# Side-chain swaps in a minibinder against small nuclear ribonucleoprotein G

The target was small nuclear ribonucleoprotein G from Ustilaginomycotina.

Target sequence: MAKVSQPELKRFLDKRIAVNIQGGRKIQGTLRGFDMFLNLVVDEAIEQVHPEAGNPNVWQDGDRCGTVVVRGNSVTSLEALENVKTR

Starting binder sequence: SESRAERVLRRLRRLMVRILRRNPDAVRRISPEEVRLLRAYRRYVLENFSEEEIERLLREVLEAVGDEDAVRALFFGFSSLEAEDYEEVLDQ

A model of the two together, with the target as the first chain:
């Protein structure tokens, strides 16, 4: 289940984000679009991998995926990777 | 001969099917050229076709792909997908 509401997604447009996906997958990229069901268009996407089995919170860059569409029903959470202005 | 509207509809349908069949995963890769084409064709269809005609297009793609959420997301969900090369693409 996605944690980020639609109003918050607008603030992430054109920002680097991390997208956590069902099955323990994670991608990072620039958010270019979304809809009301949290389907996402992400540019310059890089799939994240665990470099070793030791720490599940340690990630590093893996496969470079280019522009991707992420199915909203597979998104578990979103995180900003750069400062997002709040006002 | 084929009208512009018929050509754009055909090209958009084929493009969507190709993208969605190529990677049936939660994360579907789209090449930069495919993004460029998708932005333009989708904009044209949204501006020139009725809701009924659009739903028929999406139904046809769905029949080929079998993943309704992905079909609708690719067509409807990308409000920031602007068509920078719109006229150039339509003239190709």
């Amino acid at each position: 289940m996605a944690k980020v509401s639609q109003p918050e997604l607008k603030r992430f447009l054109d920002k680097r984000i991390a997208v956590n996906i069902q099955g323990g997958r994670k991608i990072q990229g620039t958010l270019r679009g979304f809809d009301m069901f949290l389907n996402l268009v992400v540019d310059e996407a890089i799939e994240q991998v665990h470099p070793e089995a030791g720490n599940p919170n340690v990630w590093q860059d893996g496969d470079r995926c280019g522009t991707v569409v992420v199915r909203g029903n597979s998104v578990t959470s979103l995180e900003a990777l750069e400062n997002v202005k709040t006002r | 001969s084929e009208s512009r509207a018929e050509r754009v509809l055909r090209r958009l349908r084929r493009l969507m099917v190709r993208i969605l069949r190529r990677n049936p995963d939660a994360v579907r890769r789209i090449s930069p050229e495919e993004v460029r084409l998708l932005r333009a064709y989708r904009r044209y269809v949204l501006e020139n076709f009725s809701e009924e005609e659009i739903e028929r297009l999406l139904r046809e793609v769905l029949e080929a792909v079998g993943d309704e959420d992905a079909v609708r997301a690719l067509f409807f969900g990308f409000s920031s997908l602007e068509a920078e090369d719109y006229e150039e693409v339509l003239d190709q």

None of these binders was made or assayed; all structures and outcomes are computed predictions.

## Design 1: A26→I, I30→N, D69→Y and G77→R

With A26→I, I30→N, D69→Y and G77→R in place, predicted binding fell below that of the starting binder, which remained the reference (the best design so far and the basis for the next). Binder A26, I30 and G77 had formed backbone hydrogen bonds with target R71, T67 and F34, respectively, while binder D69 grazed target N39 and N73. The variant could not be placed reliably, leaving the cause unresolved.

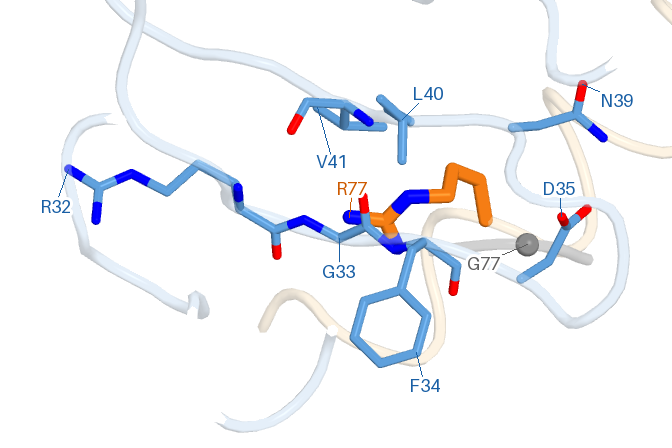
G77→R overlaid on the earlier pose, with the old residue gray, the new one orange and target residues, including F34, N39 and V41, blue. These views use one predicted model apiece and draw its polar contacts as dashes; only those that persist from model to model count as bonds in the text.

## Design 2: D67→M and L74→G

Once D67→M and L74→G were made, the modelled interaction was undermined, and neither was kept. Binder loop residue D67 had formed a salt bridge with target R71, and L74 in helix 4 had brushed target V69. No dependable pose emerged, but lost charge pairing or a helix loosened by glycine could have contributed.

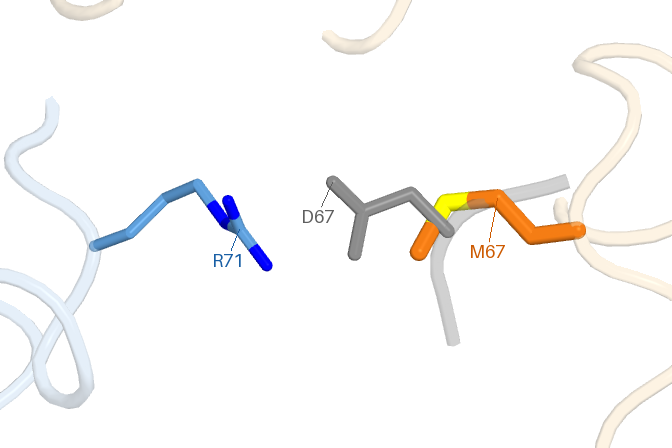
D67→M overlaid on the earlier pose, beside target R71.

## Design 3: L81→V

Relative to the reference, L81→V made the predicted interaction neither stronger nor weaker, and it was not adopted. The leucine, in binder helix 4, had only skimmed target R32, and valine made no lasting contact, so there was apparently little to lose.

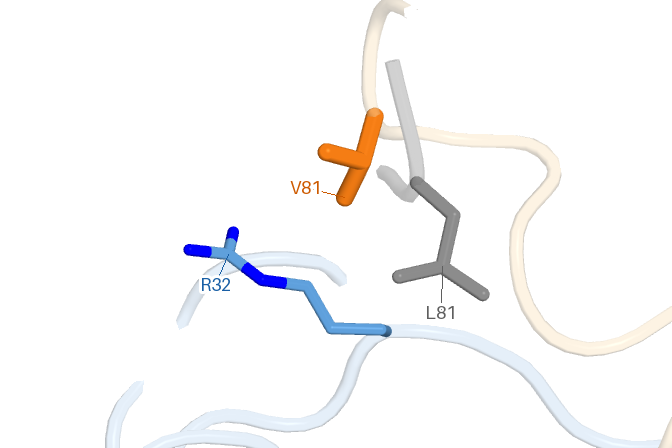
L81→V near target R32, with the old binder overlaid on the new pose.

## Design 4: R28→L

With R28→L in place, predicted binding rose sharply, and this design became the reference. The arginine in binder strand 1 had held its positive charge close to target R71. Leucine preserved the backbone hydrogen bond to target V69 and also packed against that residue, probably replacing repulsion with a favorable nonpolar contact. Elsewhere, binder R29 gained a salt bridge with target E47, and binder S80 lost its hydrogen bond to the backbone of target R32.

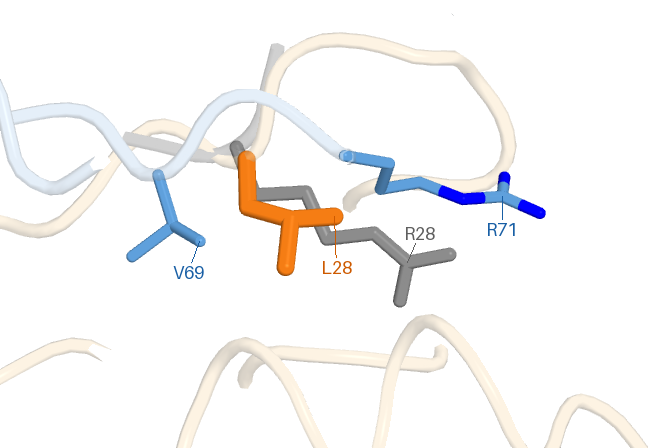
R28→L beside target V69 and R71.

## Design 5: L12→Y and G77→V

Once L12→Y and G77→V were made, the computed interaction was strengthened, and both entered the reference. Binder position 12, in helix 1, had no persistent target contact before or after. In helix 4, G77 had made a backbone hydrogen bond to target F34, whereas valine nestled among target F34, N39, L40, V41 and V69. Filling this largely hydrophobic patch seemed the likelier explanation, although the swaps were not separated. The salt bridge from binder R29 to target E47 disappeared.

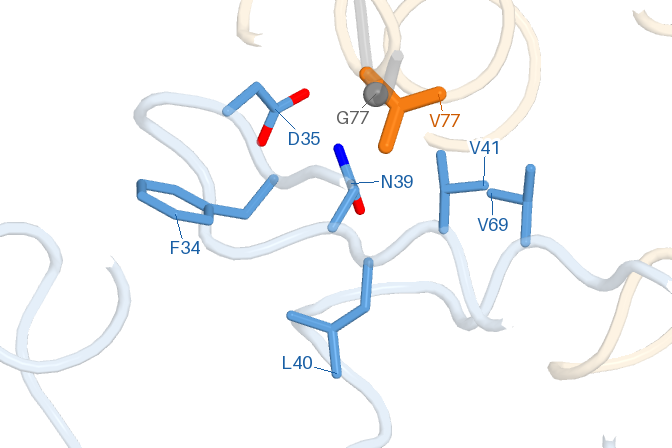
G77→V among target F34, D35, N39, L40, V41 and V69.

## Design 6: Y86→E

Relative to the reference, Y86→E left predicted binding about the same and was not carried forward. Neither side chain engaged the target steadily from this site in binder helix 4. A new contact between binder F76 and target F37 brought no evident benefit.

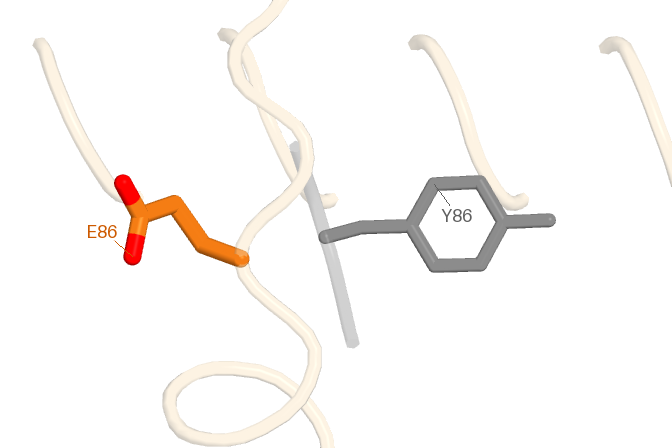
Y86→E, with no target residue near enough to draw.

## Design 7: F49→P, L58→R, F76→N and V77→G

With F49→P, L58→R, F76→N and V77→G in place, predicted binding fell steeply, and the reference stood. Binder positions 49 and 58 stayed outside the interface, but N76 gave up the packing against target D35, and G77 vacated the hydrophobic patch. The binder shifted, bringing its M16 to target V69 and its L20 to target N39 and R71, while its L28, R29 and D67 lost contacts. Weaker anchoring by helix 4 was a plausible cause, though the remote swaps might also have disturbed the fold.

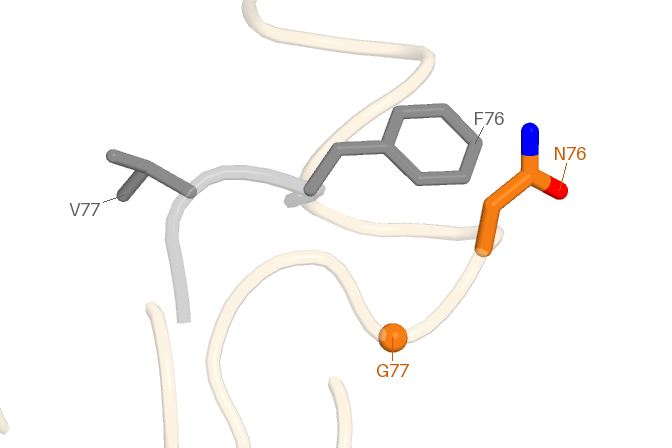
V77→G and F76→N, with the old binder overlaid on the new pose and no target residue near enough to draw.

## Design 8: L28→R

Once L28→R was made, the modelled interaction weakened, so leucine was retained. The backbone hydrogen bond to target V69 survived, but the side-chain packing vanished and a positive charge again lay near target R71. This reversal supported the interpretation of design 4.

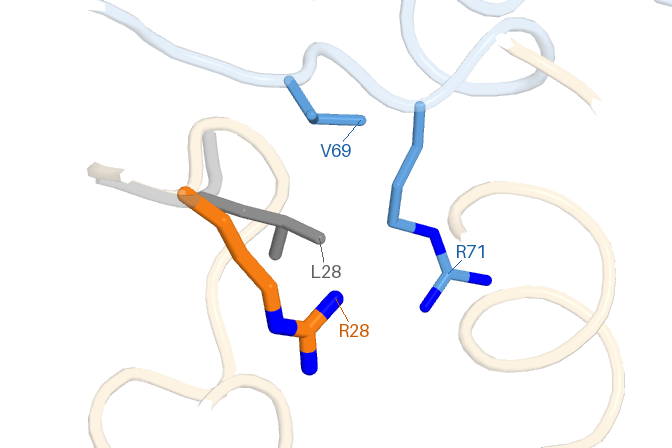
L28→R beside target V69 and R71.

## Design 9: A73→L

Relative to the reference, A73→L made the predicted interaction much weaker and was discarded. Alanine in binder helix 4 had rested against target N39; leucine also reached target V69 and R71. Binder R29 regained its salt bridge to target E47, but binder L28 and F76 lost their packing against target V69 and D35, respectively. The larger side chain may have crowded an already close fit.

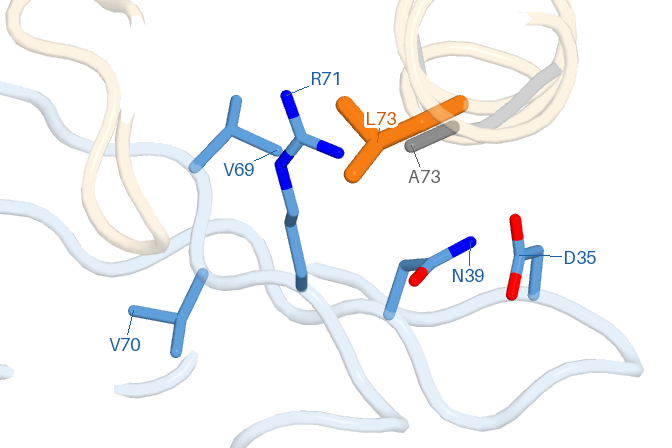
A73→L with target D35, N39, V69, V70 and R71.

## Design 10: R29→A and S79→D

With R29→A and S79→D in place, computed binding dropped markedly, leaving the reference unchanged. R29 in binder strand 1 had formed a salt bridge with target D63 and lain against target C65, whereas alanine made only glancing contacts. Binder position 79 remained at the fringe of target F34 and D35, where aspartate might have met charge repulsion. Either swap could have been costly.

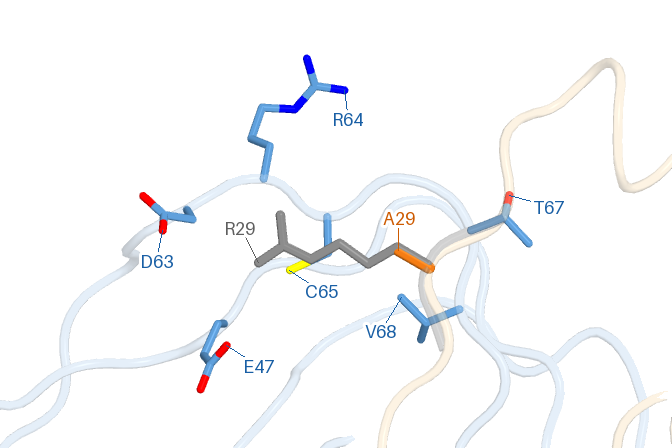
R29→A with target E47, D63, C65, T67 and V68.

## Design 11: A26→P, L28→V, R29→K and A73→I

Once A26→P, L28→V, R29→K and A73→I were made, the predicted interaction was severely undermined, and none was kept. Binder P26 added contact with target S74, and binder I73 with target L40 and V69. However, binder V28 no longer packed against target V69, and binder K29 lacked the salt bridge to target D63. Binder F76 and V77 also lost contacts, consistent with crowding at position 73, although no single swap could be blamed.

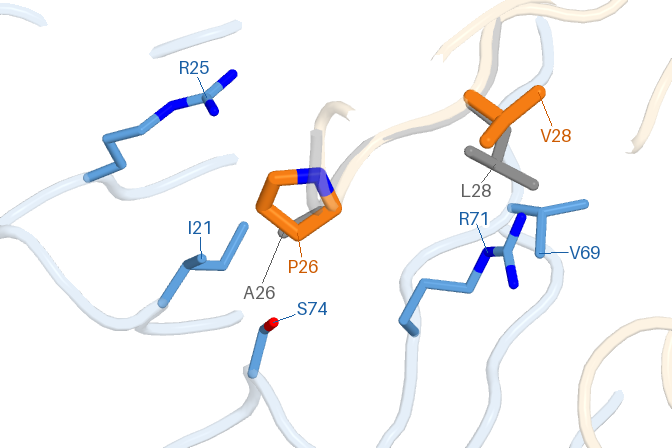
A26→P and L28→V with target I21, R25, V69, R71 and S74.

## Design 12: L28→I

Relative to the reference, L28→I made little difference to predicted binding, and leucine stayed. Isoleucine maintained both the backbone hydrogen bond and the packing with target V69, and additionally touched target R71. The site appeared to accept either of these equally sized aliphatic side chains.

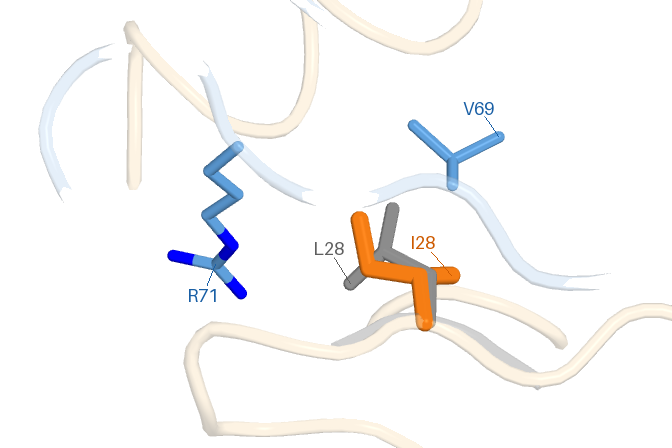
L28→I beside target V69 and R71.

## Design 13: L28→K and R29→K

With L28→K and R29→K in place, modelled binding fell substantially, and both were dropped. Binder K28 still hydrogen-bonded to and packed against target V69, but presumably returned positive charge to the vicinity of target R71. Binder K29 contacted target C65 without bridging to target D63, so conserving the charge did not conserve arginine's interactions.

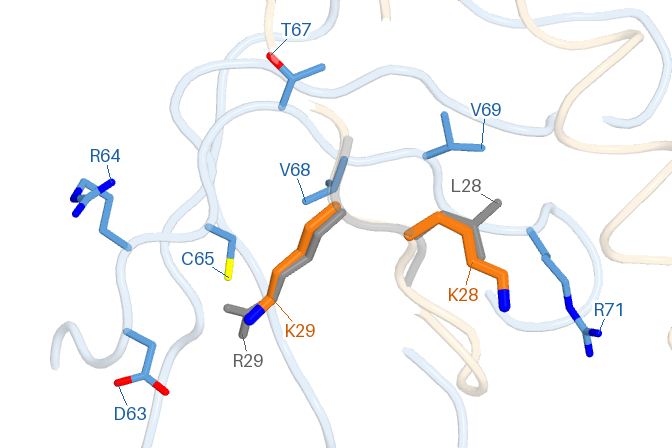
L28→K and R29→K with target D63, C65, V69 and R71.

## Design 14: L28→I, R29→H, A73→E and V77→N

Once L28→I, R29→H, A73→E and V77→N were made, the predicted interaction deteriorated greatly, and the reference was retained. The pose was too uncertain to assign contacts. Because L28→I had been tolerated alone, suspicion fell on the others, which removed the arginine paired with target D63 and put charged or polar groups at packing sites on binder helix 4.

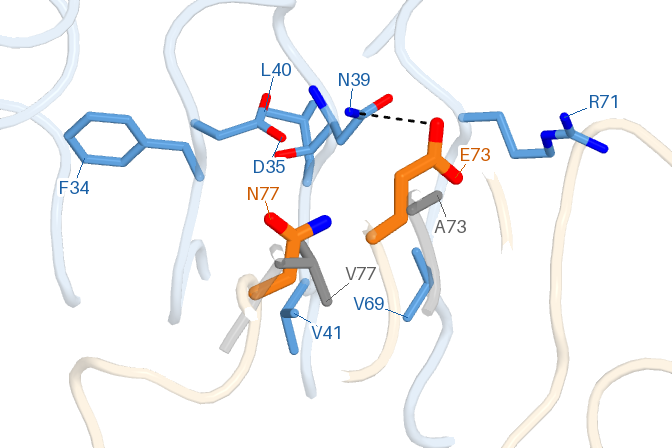
V77→N and A73→E with target F34, D35, N39, L40, V41 and V69.

## Design 15: A26→R and S80→Q

Relative to the reference, A26→R and S80→Q made the computed interaction far weaker, and neither was adopted. Binder loop residue 26 kept its backbone hydrogen bond with target R71 and gained contact with target S74. In binder helix 4, glutamine lay against target F34 but lacked serine's hydrogen bond to that residue's backbone. This loss or the added positive charge could have mattered.

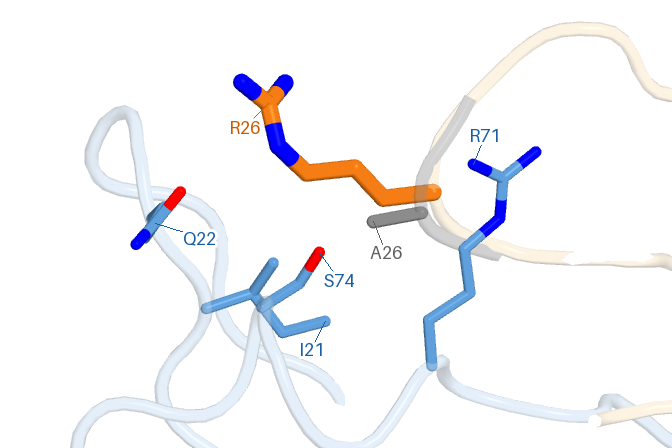
A26→R with target I21, Q22, R71 and S74.

## Design 16: A70→R and A73→R

With A70→R and A73→R in place, predicted binding fell heavily, and the pair was set aside. In binder helix 4, A70 had grazed target R71 and A73 had rested on target N39. No trustworthy pose was obtained, but long cationic side chains probably suited neither the limited space nor the nearby target arginine.

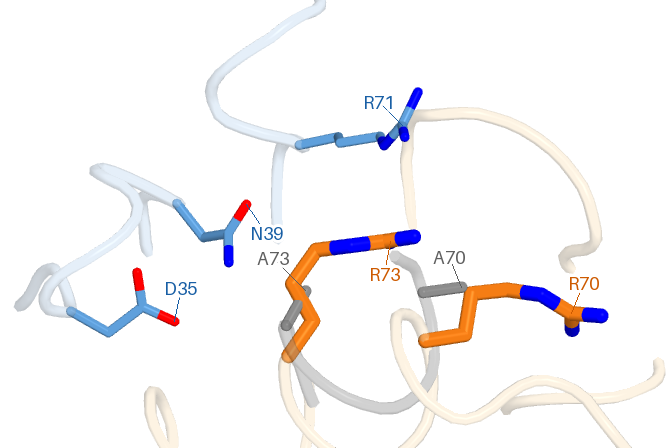
A73→R and A70→R with target D35, N39 and R71.

## Design 17: A26→R

Once A26→R was made alone, the modelled interaction was strongly undermined, so alanine remained. This time the backbone hydrogen bond to target R71 was lost, and the new arginine only brushed target R25. The swap was therefore damaging even without S80→Q, perhaps because it placed a bulky positive group near these target arginines.

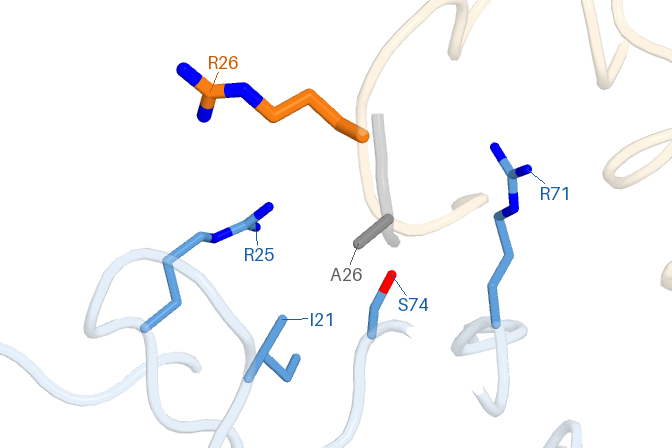
A26→R with target I21, R25, R71 and S74.

## Design 18: R29→P

Relative to the reference, R29→P made the predicted interaction much weaker and was not kept. The salt bridge to target D63 disappeared, leaving only faint contact with target C65, T67 and V68. Proline also restricts the backbone and lacks an amide hydrogen, which may have strained binder strand 1.

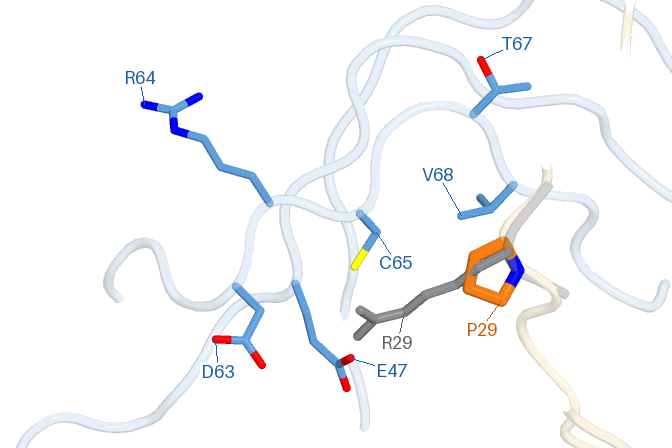
R29→P with target E47, D63, C65, T67 and V68.

## Design 19: R29→Y, I30→L, Y41→L and Y86→E

With R29→Y, I30→L, Y41→L and Y86→E in place, predicted binding rose, and all were carried forward. Binder Y29 gave up the salt bridge to target D63 but hydrogen-bonded to target R25 and E47 and packed against target C65 and V68. Binder L30 retained the backbone hydrogen bond to target T67, without isoleucine's contact with target V69. Binder positions 41 and 86 had no stable target contacts. Tyrosine's ring and hydroxyl offered the most plausible explanation, although that swap was never examined alone.

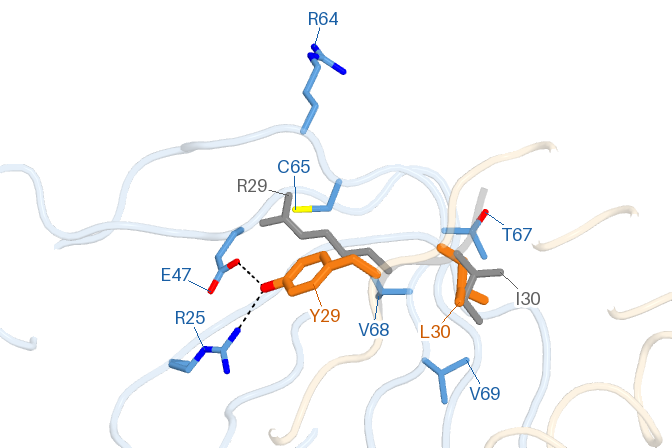
R29→Y and I30→L with target R25, E47, C65, T67, V68 and V69.

## The combined swaps and what the target favors

Design 19 was the best overall, with far better predicted binding than the starting binder. It carried L12→Y, R28→L, R29→Y, I30→L, Y41→L, G77→V and Y86→E.

Final binder sequence: SESRAERVLRRYRRLMVRILRRNPDAVLYLSPEEVRLLRALRRYVLENFSEEEIERLLREVLEAVGDEDAVRALFFVFSSLEAEDEEEVLDQ

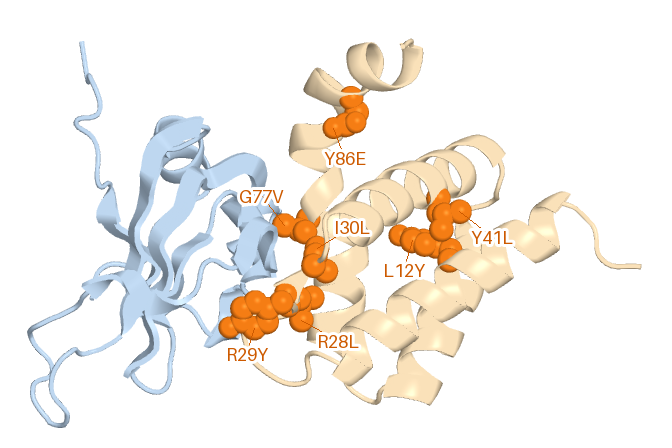
The final complex, with the target pale blue, the binder pale orange and side chains that differ from the start as orange spheres.

The predictions favored a binder that paired a strand with the target and laid a helix alongside. In the confidently modelled final interface, binder A26, L28 and L30 formed backbone hydrogen bonds with target R71, V69 and T67, respectively. Acidic binder residues D25 and D67 complemented target R25 and R71. On helix 4, binder V77 occupied the patch around target F34, L40, V41 and V69, flanked by binder F76 against target D35 and binder S80 bonded to the backbone of target F34.

The clearest preferences, supported by single swaps in the binder, were leucine or isoleucine at position 28 and a small alanine at positions 26 and 73. Combined swaps suggested a compact hydrophobic residue such as valine at 77, and a side chain at 29 able both to pack and to reach polar partners, as tyrosine and arginine did. The predictions disfavored positive charge near target R71, extra bulk at binder position 73, proline at 29, and combinations that stripped the nonpolar side chains from 76 and 77.